# An antibody against ferrous iron transport protein A

A phenylalanine on a short helix, beside the edge of a β-strand, was the landmark of this site on ferrous iron transport protein A from Actinomycetota. The binder was an antibody Fv, with its heavy (HC) and light (LC) chains each numbered sequentially. All the structures and binding effects we discuss here were computed, not measured at the bench.

Target: MHDAEKHGFDPHACETCSLACARKGDHLEIVSVDDGHARIQALRFGMAEGACVECITRIPAGPIVLMSGRQEIAVGRSLADRIQVRRTARR

Starting antibody: VH: EVQLVESGGGVVQPGRSLRLSCAASGFTFDLYAMHWVRQAPGKGLEWVAVIGFVGIMKYYADSVKGRFTISRDNSKSTLYLQMNNLRAEDTAVYYCARMILPVLTDDGVRNPYVDYWGQGTLVTVSS VL: QSVLTQPPSVSAAPGQKVTISCSGSSSIIRGNYISWYQQLPGTAPKLLIYDDSKRPSGIPDRFSGSKSGTSATLGITGLQTGDEADYYCGTFDKSSGSLVFGGGTKLTVL

In silico complex, binder last:
């Protein structure tokens, strides 16, 4: 149902995806946080909709670690699946 | 069982350099941000520098910026502070401190805080 | 001229209660989470309270923390002579990426 796959040759197209799929070094924009309780806490860590973060690393079988402003934040895999992001070119 | 052991302190003349080390054991070192905090004799705690758990994020107090460099070697579980162009006002006990990373999960939030301190190493800068 | 302000000293007799205040700007106090540290004479600081009010394992419940408005408070009940120490409030300030400490409070137990 996603027609972007028909062309297959632009793997970097700016589509929204789950934070759980972020790779080390990705610069990301938060599109939405699909959990109302977690949204409030995400705001406190600078992860509001429109905020820019960087994926620092992915801990194997563990959390996704982001840089948000001047702090490193670990996001659990399950919650990361419910946070929508898009890759940006910003640094 | 968590241990942080600072070393490398001593007496030096102004303008000289020292390198401090902090040997960590009893925990997974590369999952924590680390700080240096100093305390001049009879004074309070003063933050010096922070390094992120992979060694990319680094910030410094204005009083040491350009003279001090924080680094870490995760394969040796060791934190470092290179101190150049030392001044009398750098005289202090230097502590390394482990910081809990913030965690955001379905089940809740863990906020950042320093939970363990080393014993400190004394640096004296005098003529 | 600490960003977080503490009284320089407090005192009370054994068995009594004291409180130690820590005040600062809204951005520091409400924007972050306050920790408290005990520094016994000649020793390194030790964590007493984190997340404004939580106690790590091994800290007795006569130590308590709270936060209201632009002020945080450490409470100590049932004072013992072994509580005589310097006490610091502190926080990781996410906006600056640094630790910020109060100037410290010397507790004397008479």
């Amino acid at each position: 149902m996603h027609d972007a796959e028909k062309h297959g040759f632009d793997p970097h197209a700016c589509e929204t995806c789950s934070l759980a799929c972020a790779r080390k070094g990705d610069h990301l924009e938060i599109v939405s946080v699909d959990d109302g309780h977690a949204r409030i806490q995400a705001l406190r860590f600078g992860m509001a909709e429109g905020a820019c973060v960087e994926c620092i690393t992915r801990i194997p079988a563990g959390p996704i670690v982001l840089m948000s402003g001047r702090q490193e934040i670990a996001v659990g895999r399950s919650l990361a699946d419910r946070i929508q992001v898009r890759r940006t070119a910003r640094r | 069982e968590v241990q942080l052991v600072e070393s490398g302190g001593g007496v030096v003349q102004p303008g000289r350099s020292l390198r401090l080390s902090c040997a960590a054991s009893g925990f997974t070192f590369d999952l924590y941000a680390m700080h240096w905090v100093r305390q001049a004799p009879g004074k309070g705690l003063e933050w010096v520098a922070v390094i992120g758990f992979v060694g990319i994020m680094k910030y410094y107090a204005d009083s040491v910026k350009g003279r001090f460099t924080i680094s870490r070697d995760n394969s040796k579980s060791t934190l470092y502070l290179q101190m150049n162009n030392l001044r009398a006002e750098d005289t202090a006990v230097y502590y390394c401190a482990r910081m809990i990373l913030p965690v955001l999960t379905d089940d809740g939030v863990r906020n950042p805080y320093v939970d363990y301190w080393g014993q400190g190493t004394l640096v004296t800068v005098s003529s | 001229q600490s960003v977080l302000t503490q009284p320089p000293s407090v005192s009370a007799a054994p068995g009594q209660k004291v409180t130690i205040s820590c005040s600062g700007s809204s951005s520091i106090i409400r924007g972050n989470y306050i920790s408290w540290y005990q520094q016994l004479p000649g020793t390194a600081p030790k964590l007493l309270i984190y997340d404004d009010s939580k106690r790590p394992s091994g800290i007795p419940d006569r130590f308590s923390g709270s936060k209201s408005g632009t002020s945080a408070t450490l409470g100590i009940t049932g004072l013992q002579t072994g509580d005589e120490a310097d006490y610091y409030c502190g926080t990781f300030d996410k906006s600056s990426g640094s630790l910020v400490f109060g100037g410290g409070t010397k507790l004397t137990v008479l």

That phenylalanine was target F45. We compared each mutant with the template, meaning the best design up to that point.

## The strand around target E72

We began with HC G52D and F53N. G52 only grazed target E72, while F53 lay against target V65 and E72 and formed a backbone hydrogen bond with the latter. The pair was predicted to be severely damaging. No reliable binding pose emerged. An acid beside E72 and the loss of a hydrophobic ring were both plausible causes.

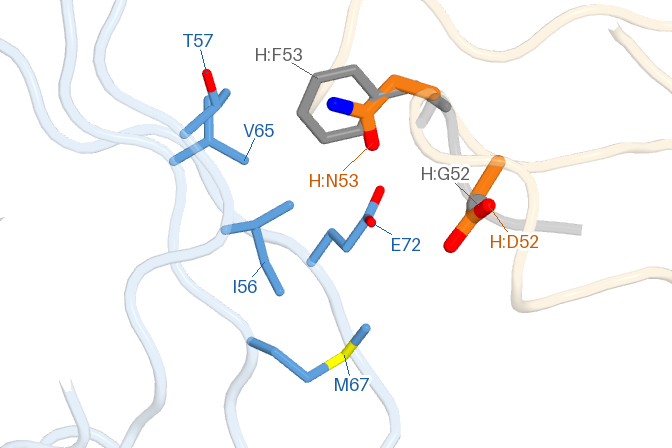
HC G52D and F53N near target V65 and E72, with old side chains in gray, new ones in orange and target residues in blue. Here and below, any dashes link polar atoms that lie close in one sampled model; only those that persist from model to model count as bonds in the text.

Next came HC L101H with LC K94R and G97I. L101 rested on target E72, K94 on target R44 and Q71, and G97 brushed target R70. The modelled interaction got far weaker. Again the pose was uncertain, leaving no contacts from which to single out a cause.

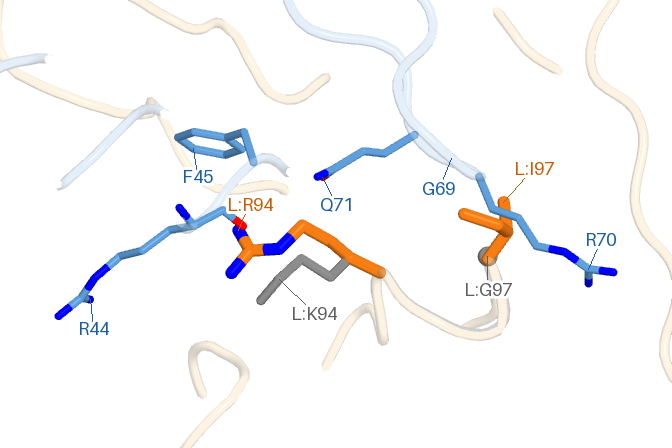
LC K94R and G97I, laid onto the template's pose, near target R44, R70 and Q71.

## CDR-H3 and the F45 helix

HC P102A replaced a proline that touched target F45, E72 and I73 and shared a backbone hydrogen bond with target A74. This substitution was predicted to be advantageous, and the mutant became the template. Alanine kept all but the E72 contact, and HC L104 gained target F45 and M47, although LC K94 left target R44. Removing the ring probably let the loop settle more snugly.

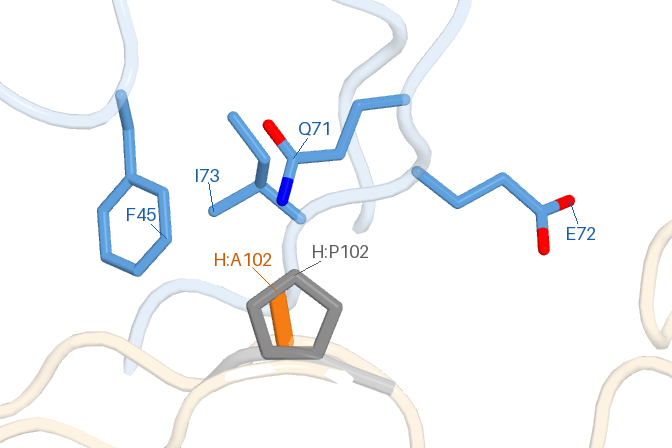
HC P102A beside target F45, E72 and I73.

HC I56T and V109A followed. I56 skimmed target K24, and V109 now leaned on target Q41 and F45. The modelled interaction got stronger, so both were carried forward. T56 had no lasting contact, A109 kept the valine's partners, and HC A102 reached target Q71. A smaller side chain may have fitted the helix better, though either substitution could have been responsible.

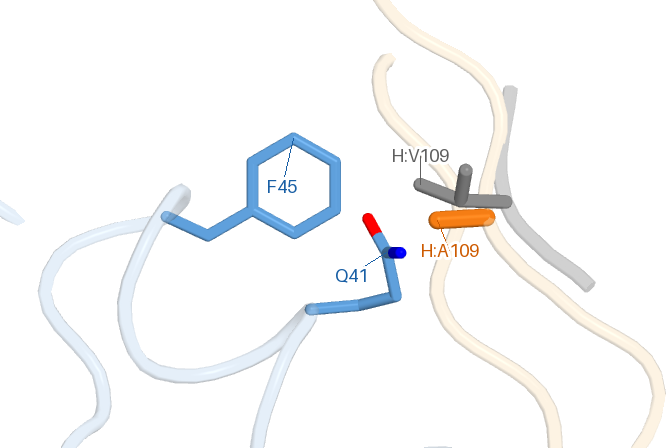
HC V109A beside target Q41 and F45.

We then saw HC A109I, at that same contact with target Q41 and F45, paired with LC G97K at the fringe of target R70. This mutant was predicted to be heavily damaging. Without a dependable pose, we could only suspect crowding at the helix or a lysine repelled by R70.

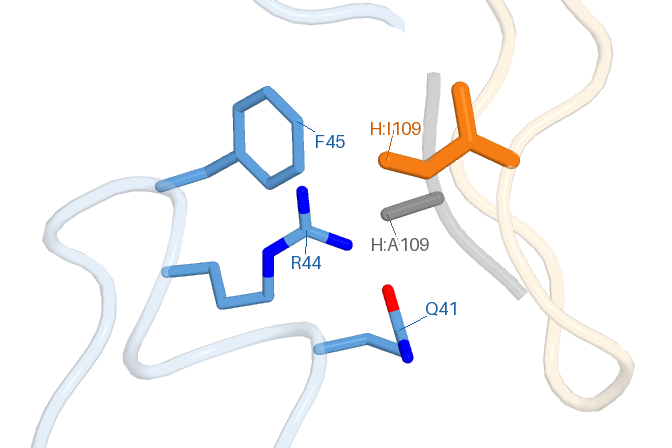
HC A109I near target Q41, R44 and F45.

Another mutant combined HC L104Y and LC F92S. L104 nestled among target Q41, A42, F45, M47 and L79, with backbone hydrogen bonds to target A74 and G76; F92 covered target Q71. The modelled interaction became much weaker. Tyrosine kept those bonds and added one to the backbone of A42, but lost M47, while serine hardly reached Q71. The extra bond apparently could not make up for poorer packing at one or both positions.

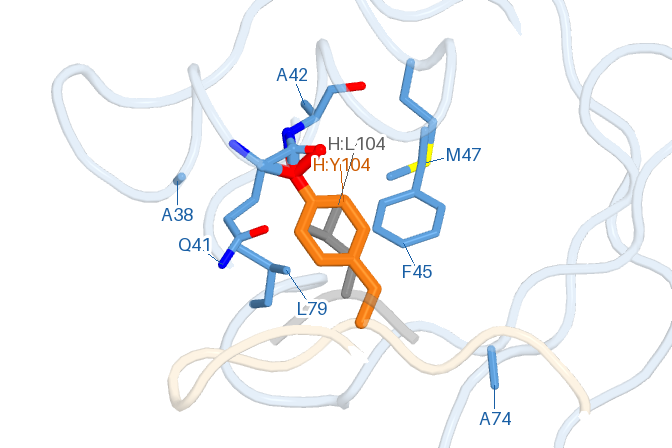
HC L104Y among target Q41, A42, F45, M47 and L79.

## CDR-H2, CDR-H3 and the neighboring loops

In HC M57T with V103N, the methionine had spanned target M67 and E72, and the valine had only glanced off target F45 and A74. The combination was predicted to be damaging. Threonine held M67 alone, asparagine stayed peripheral, and HC D106 came near the like charge of target D35. Shorter reach or that repulsion may have contributed.

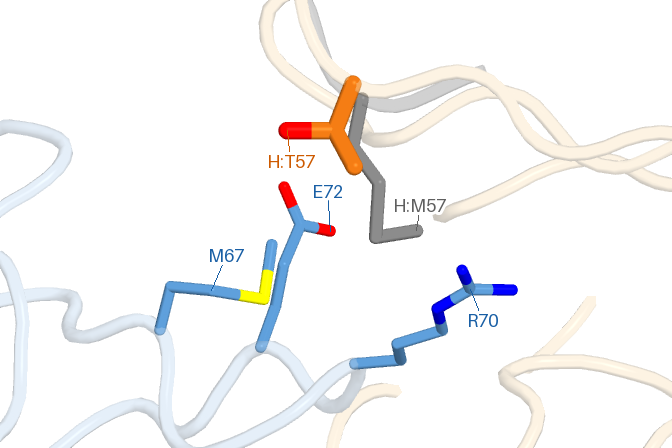
HC M57T near target M67, R70 and E72.

HC A102W came with LC S96E. A102 sat against target F45, Q71 and I73, and S96 made a backbone hydrogen bond with target R70. Here the modelled interaction weakened sharply. The R70 bond survived, but tryptophan spread onto target Q41 and A42, and HC L104 lost Q41 and F45. The large ring seemed to compete for the leucine's space, although the glutamate's part was unresolved.

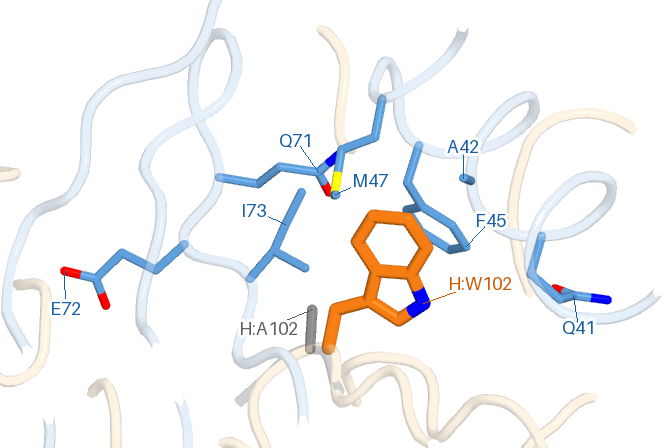
HC A102W among target Q41, A42, F45 and I73.

LC R30E reversed a charge at a position with no persistent target contact. It was predicted to be tolerated, with essentially no change, and the template stayed. Glutamate also made no steady contact, so the charge was probably too remote to matter.

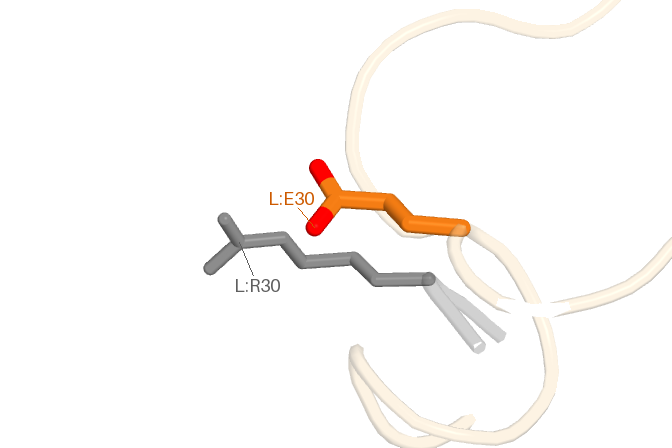
LC R30E, with no target residue close enough to be drawn.

Then came HC A33T and A102L, replacing one alanine that just reached target E72 and another that touched target F45, Q71 and I73. The prediction was a strongly damaging effect. Threonine gained a hydrogen bond to E72 and leucine kept the alanine's partners, but HC L104 lost target Q41, A42 and L79. As with tryptophan, bulk at HC 102 may have displaced L104.

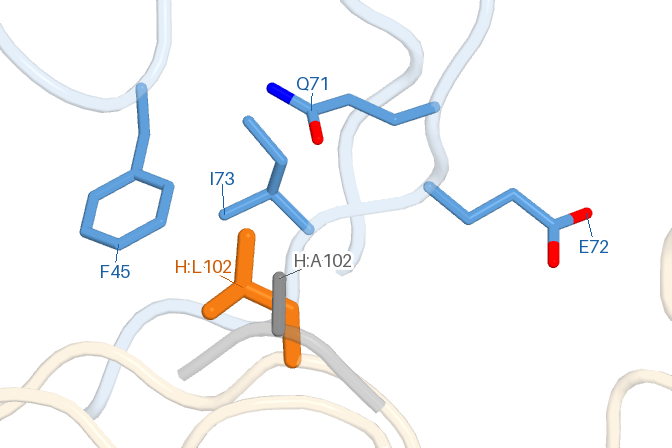
HC A102L beside target F45, Q71 and I73.

HC F53I arrived with LC G31A and P56A. F53 by now touched target T57, I59, V65 and E72, whereas neither LC residue had a steady contact. The modelled interaction grew stronger, and all three substitutions entered the template. Isoleucine retained V65, E72 and the backbone bond to E72, while HC L31 took up target I59. A compact hydrophobe may have suited this strand surface, but indirect effects from the LC alanines, which still made no steady contact, remained possible.

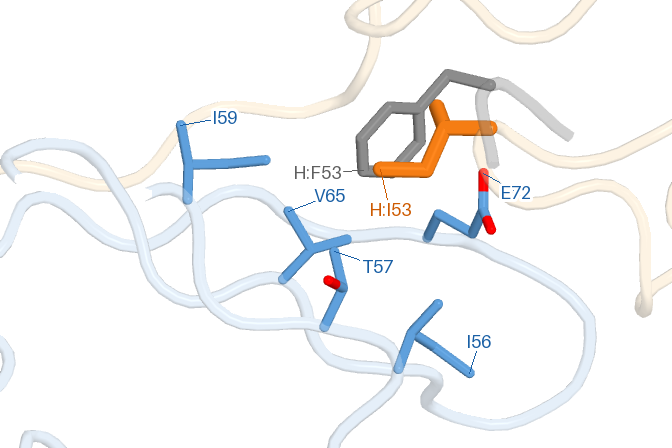
HC F53I near target T57, I59, V65 and E72.

## The S78 helix, the R70 turn and CDR-H3

HC Y59V and D106L changed opposite ends of the site. Y59 lay on target R70; D106 hydrogen-bonded to target S78 and formed a salt bridge with target R82. The pair was predicted to be tolerated, with no clear gain, and was not kept. Valine still met R70, though LC S96 lost its bond there, and leucine lay against target D35, S78, L79 and R82. New packing perhaps offset the lost polar bonds.

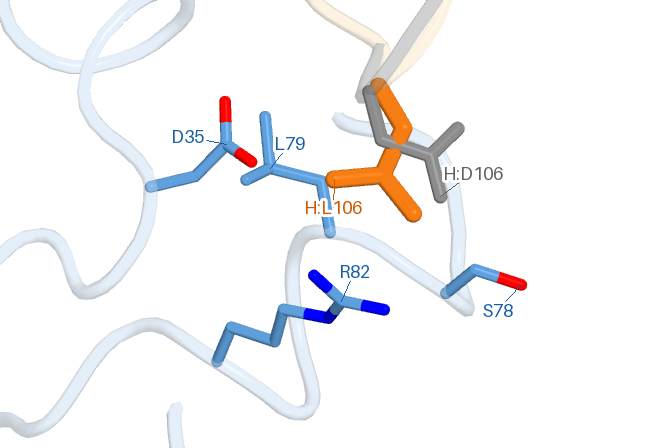
HC D106L among target D35, S78, L79 and R82.

LC K94T shortened a side chain resting on target Q71. The modelled interaction stayed about the same, as did our template. Threonine kept Q71, suggesting that lysine's charge was dispensable. Meanwhile HC N111 gained a hydrogen bond to target R44, and HC A102 lost Q71.

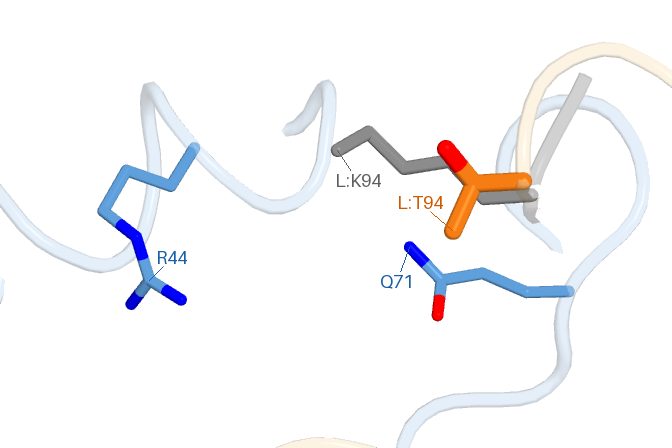
LC K94T near target R44 and Q71.

HC A102P and L104H altered the residues that hydrogen-bonded to the backbone at target A74 and packed around target F45. Together they were predicted to be highly damaging. The backbone bonds remained, but proline missed F45, and histidine kept only F45 of the leucine's packing partners. Proline had already fared worse than alanine, and a polar ring probably suited the largely hydrophobic pocket poorly.

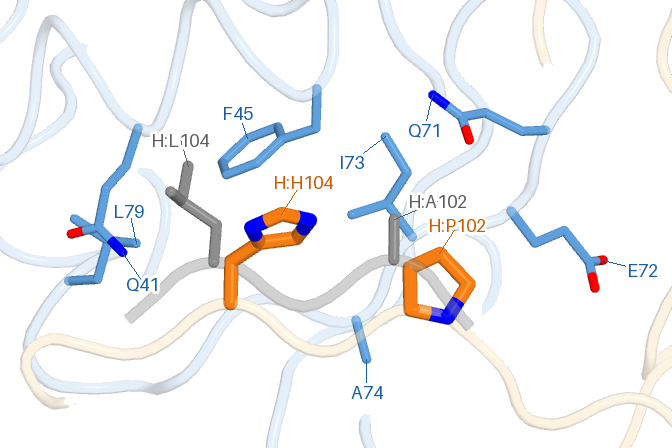
HC A102P and L104H near target F45, I73, A74 and L79.

HC D106W replaced the aspartate bonded to target S78 and R82. The modelled interaction got weaker. Tryptophan touched only target L79, so it apparently surrendered the polar bonds without the broader packing that leucine had offered.

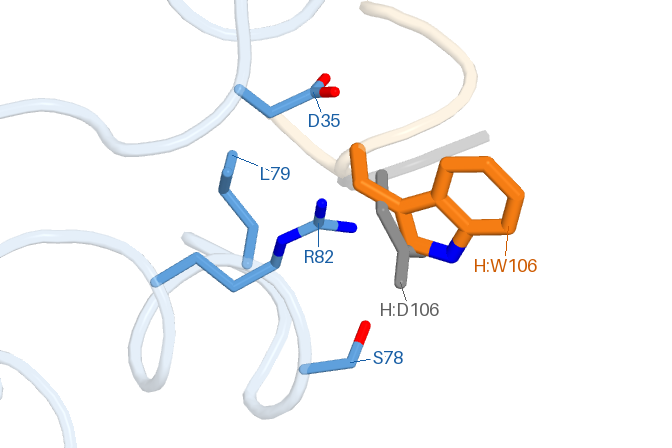
HC D106W near target D35, S78, L79 and R82.

## What the predictions favored

The best design carried HC F53I, I56T, P102A and V109A with LC G31A and P56A. Its predicted interaction was far stronger than the starting antibody's, with a confidently modelled interface.

Best design: VH: EVQLVESGGGVVQPGRSLRLSCAASGFTFDLYAMHWVRQAPGKGLEWVAVIGIVGTMKYYADSVKGRFTISRDNSKSTLYLQMNNLRAEDTAVYYCARMILAVLTDDGARNPYVDYWGQGTLVTVSS VL: QSVLTQPPSVSAAPGQKVTISCSGSSSIIRANYISWYQQLPGTAPKLLIYDDSKRASGIPDRFSGSKSGTSATLGITGLQTGDEADYYCGTFDKSSGSLVFGGGTKLTVL

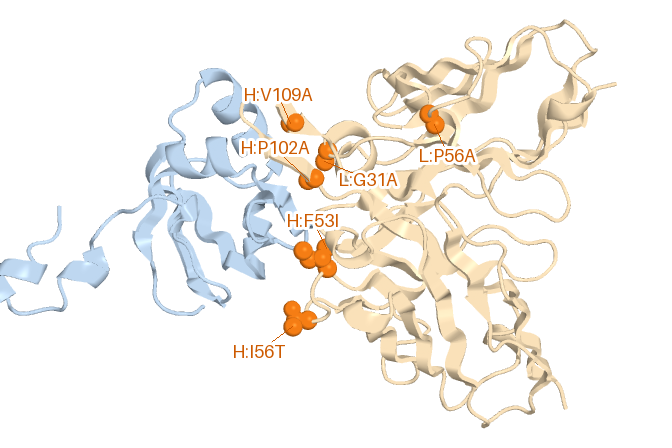
The whole final complex, with the target pale blue, the antibody pale orange and side chains that differ from the start as orange spheres.

The predictions favored a CDR-H3 that paired its backbone with target A74 and G76 and placed HC L104 in the pocket by F45, M47 and L79. They favored alanine at HC 102 and, less certainly, at HC 109. Along the strands, the preferred design had a compact hydrophobe at HC 53 against target V65, methionine at HC 57 across target M67 and E72, and LC F92 over target Q71. At HC 106, aspartate suited target S78 and R82, with leucine a possible alternative.

The choices to avoid were proline at HC 102 and tryptophan at HC 106. On the weaker evidence of combined substitutions, the predictions also disfavored bulk at HC 102 or 109, aromatic rings at HC 104, an acid at HC 52 beside target E72, and large replacements for LC G97.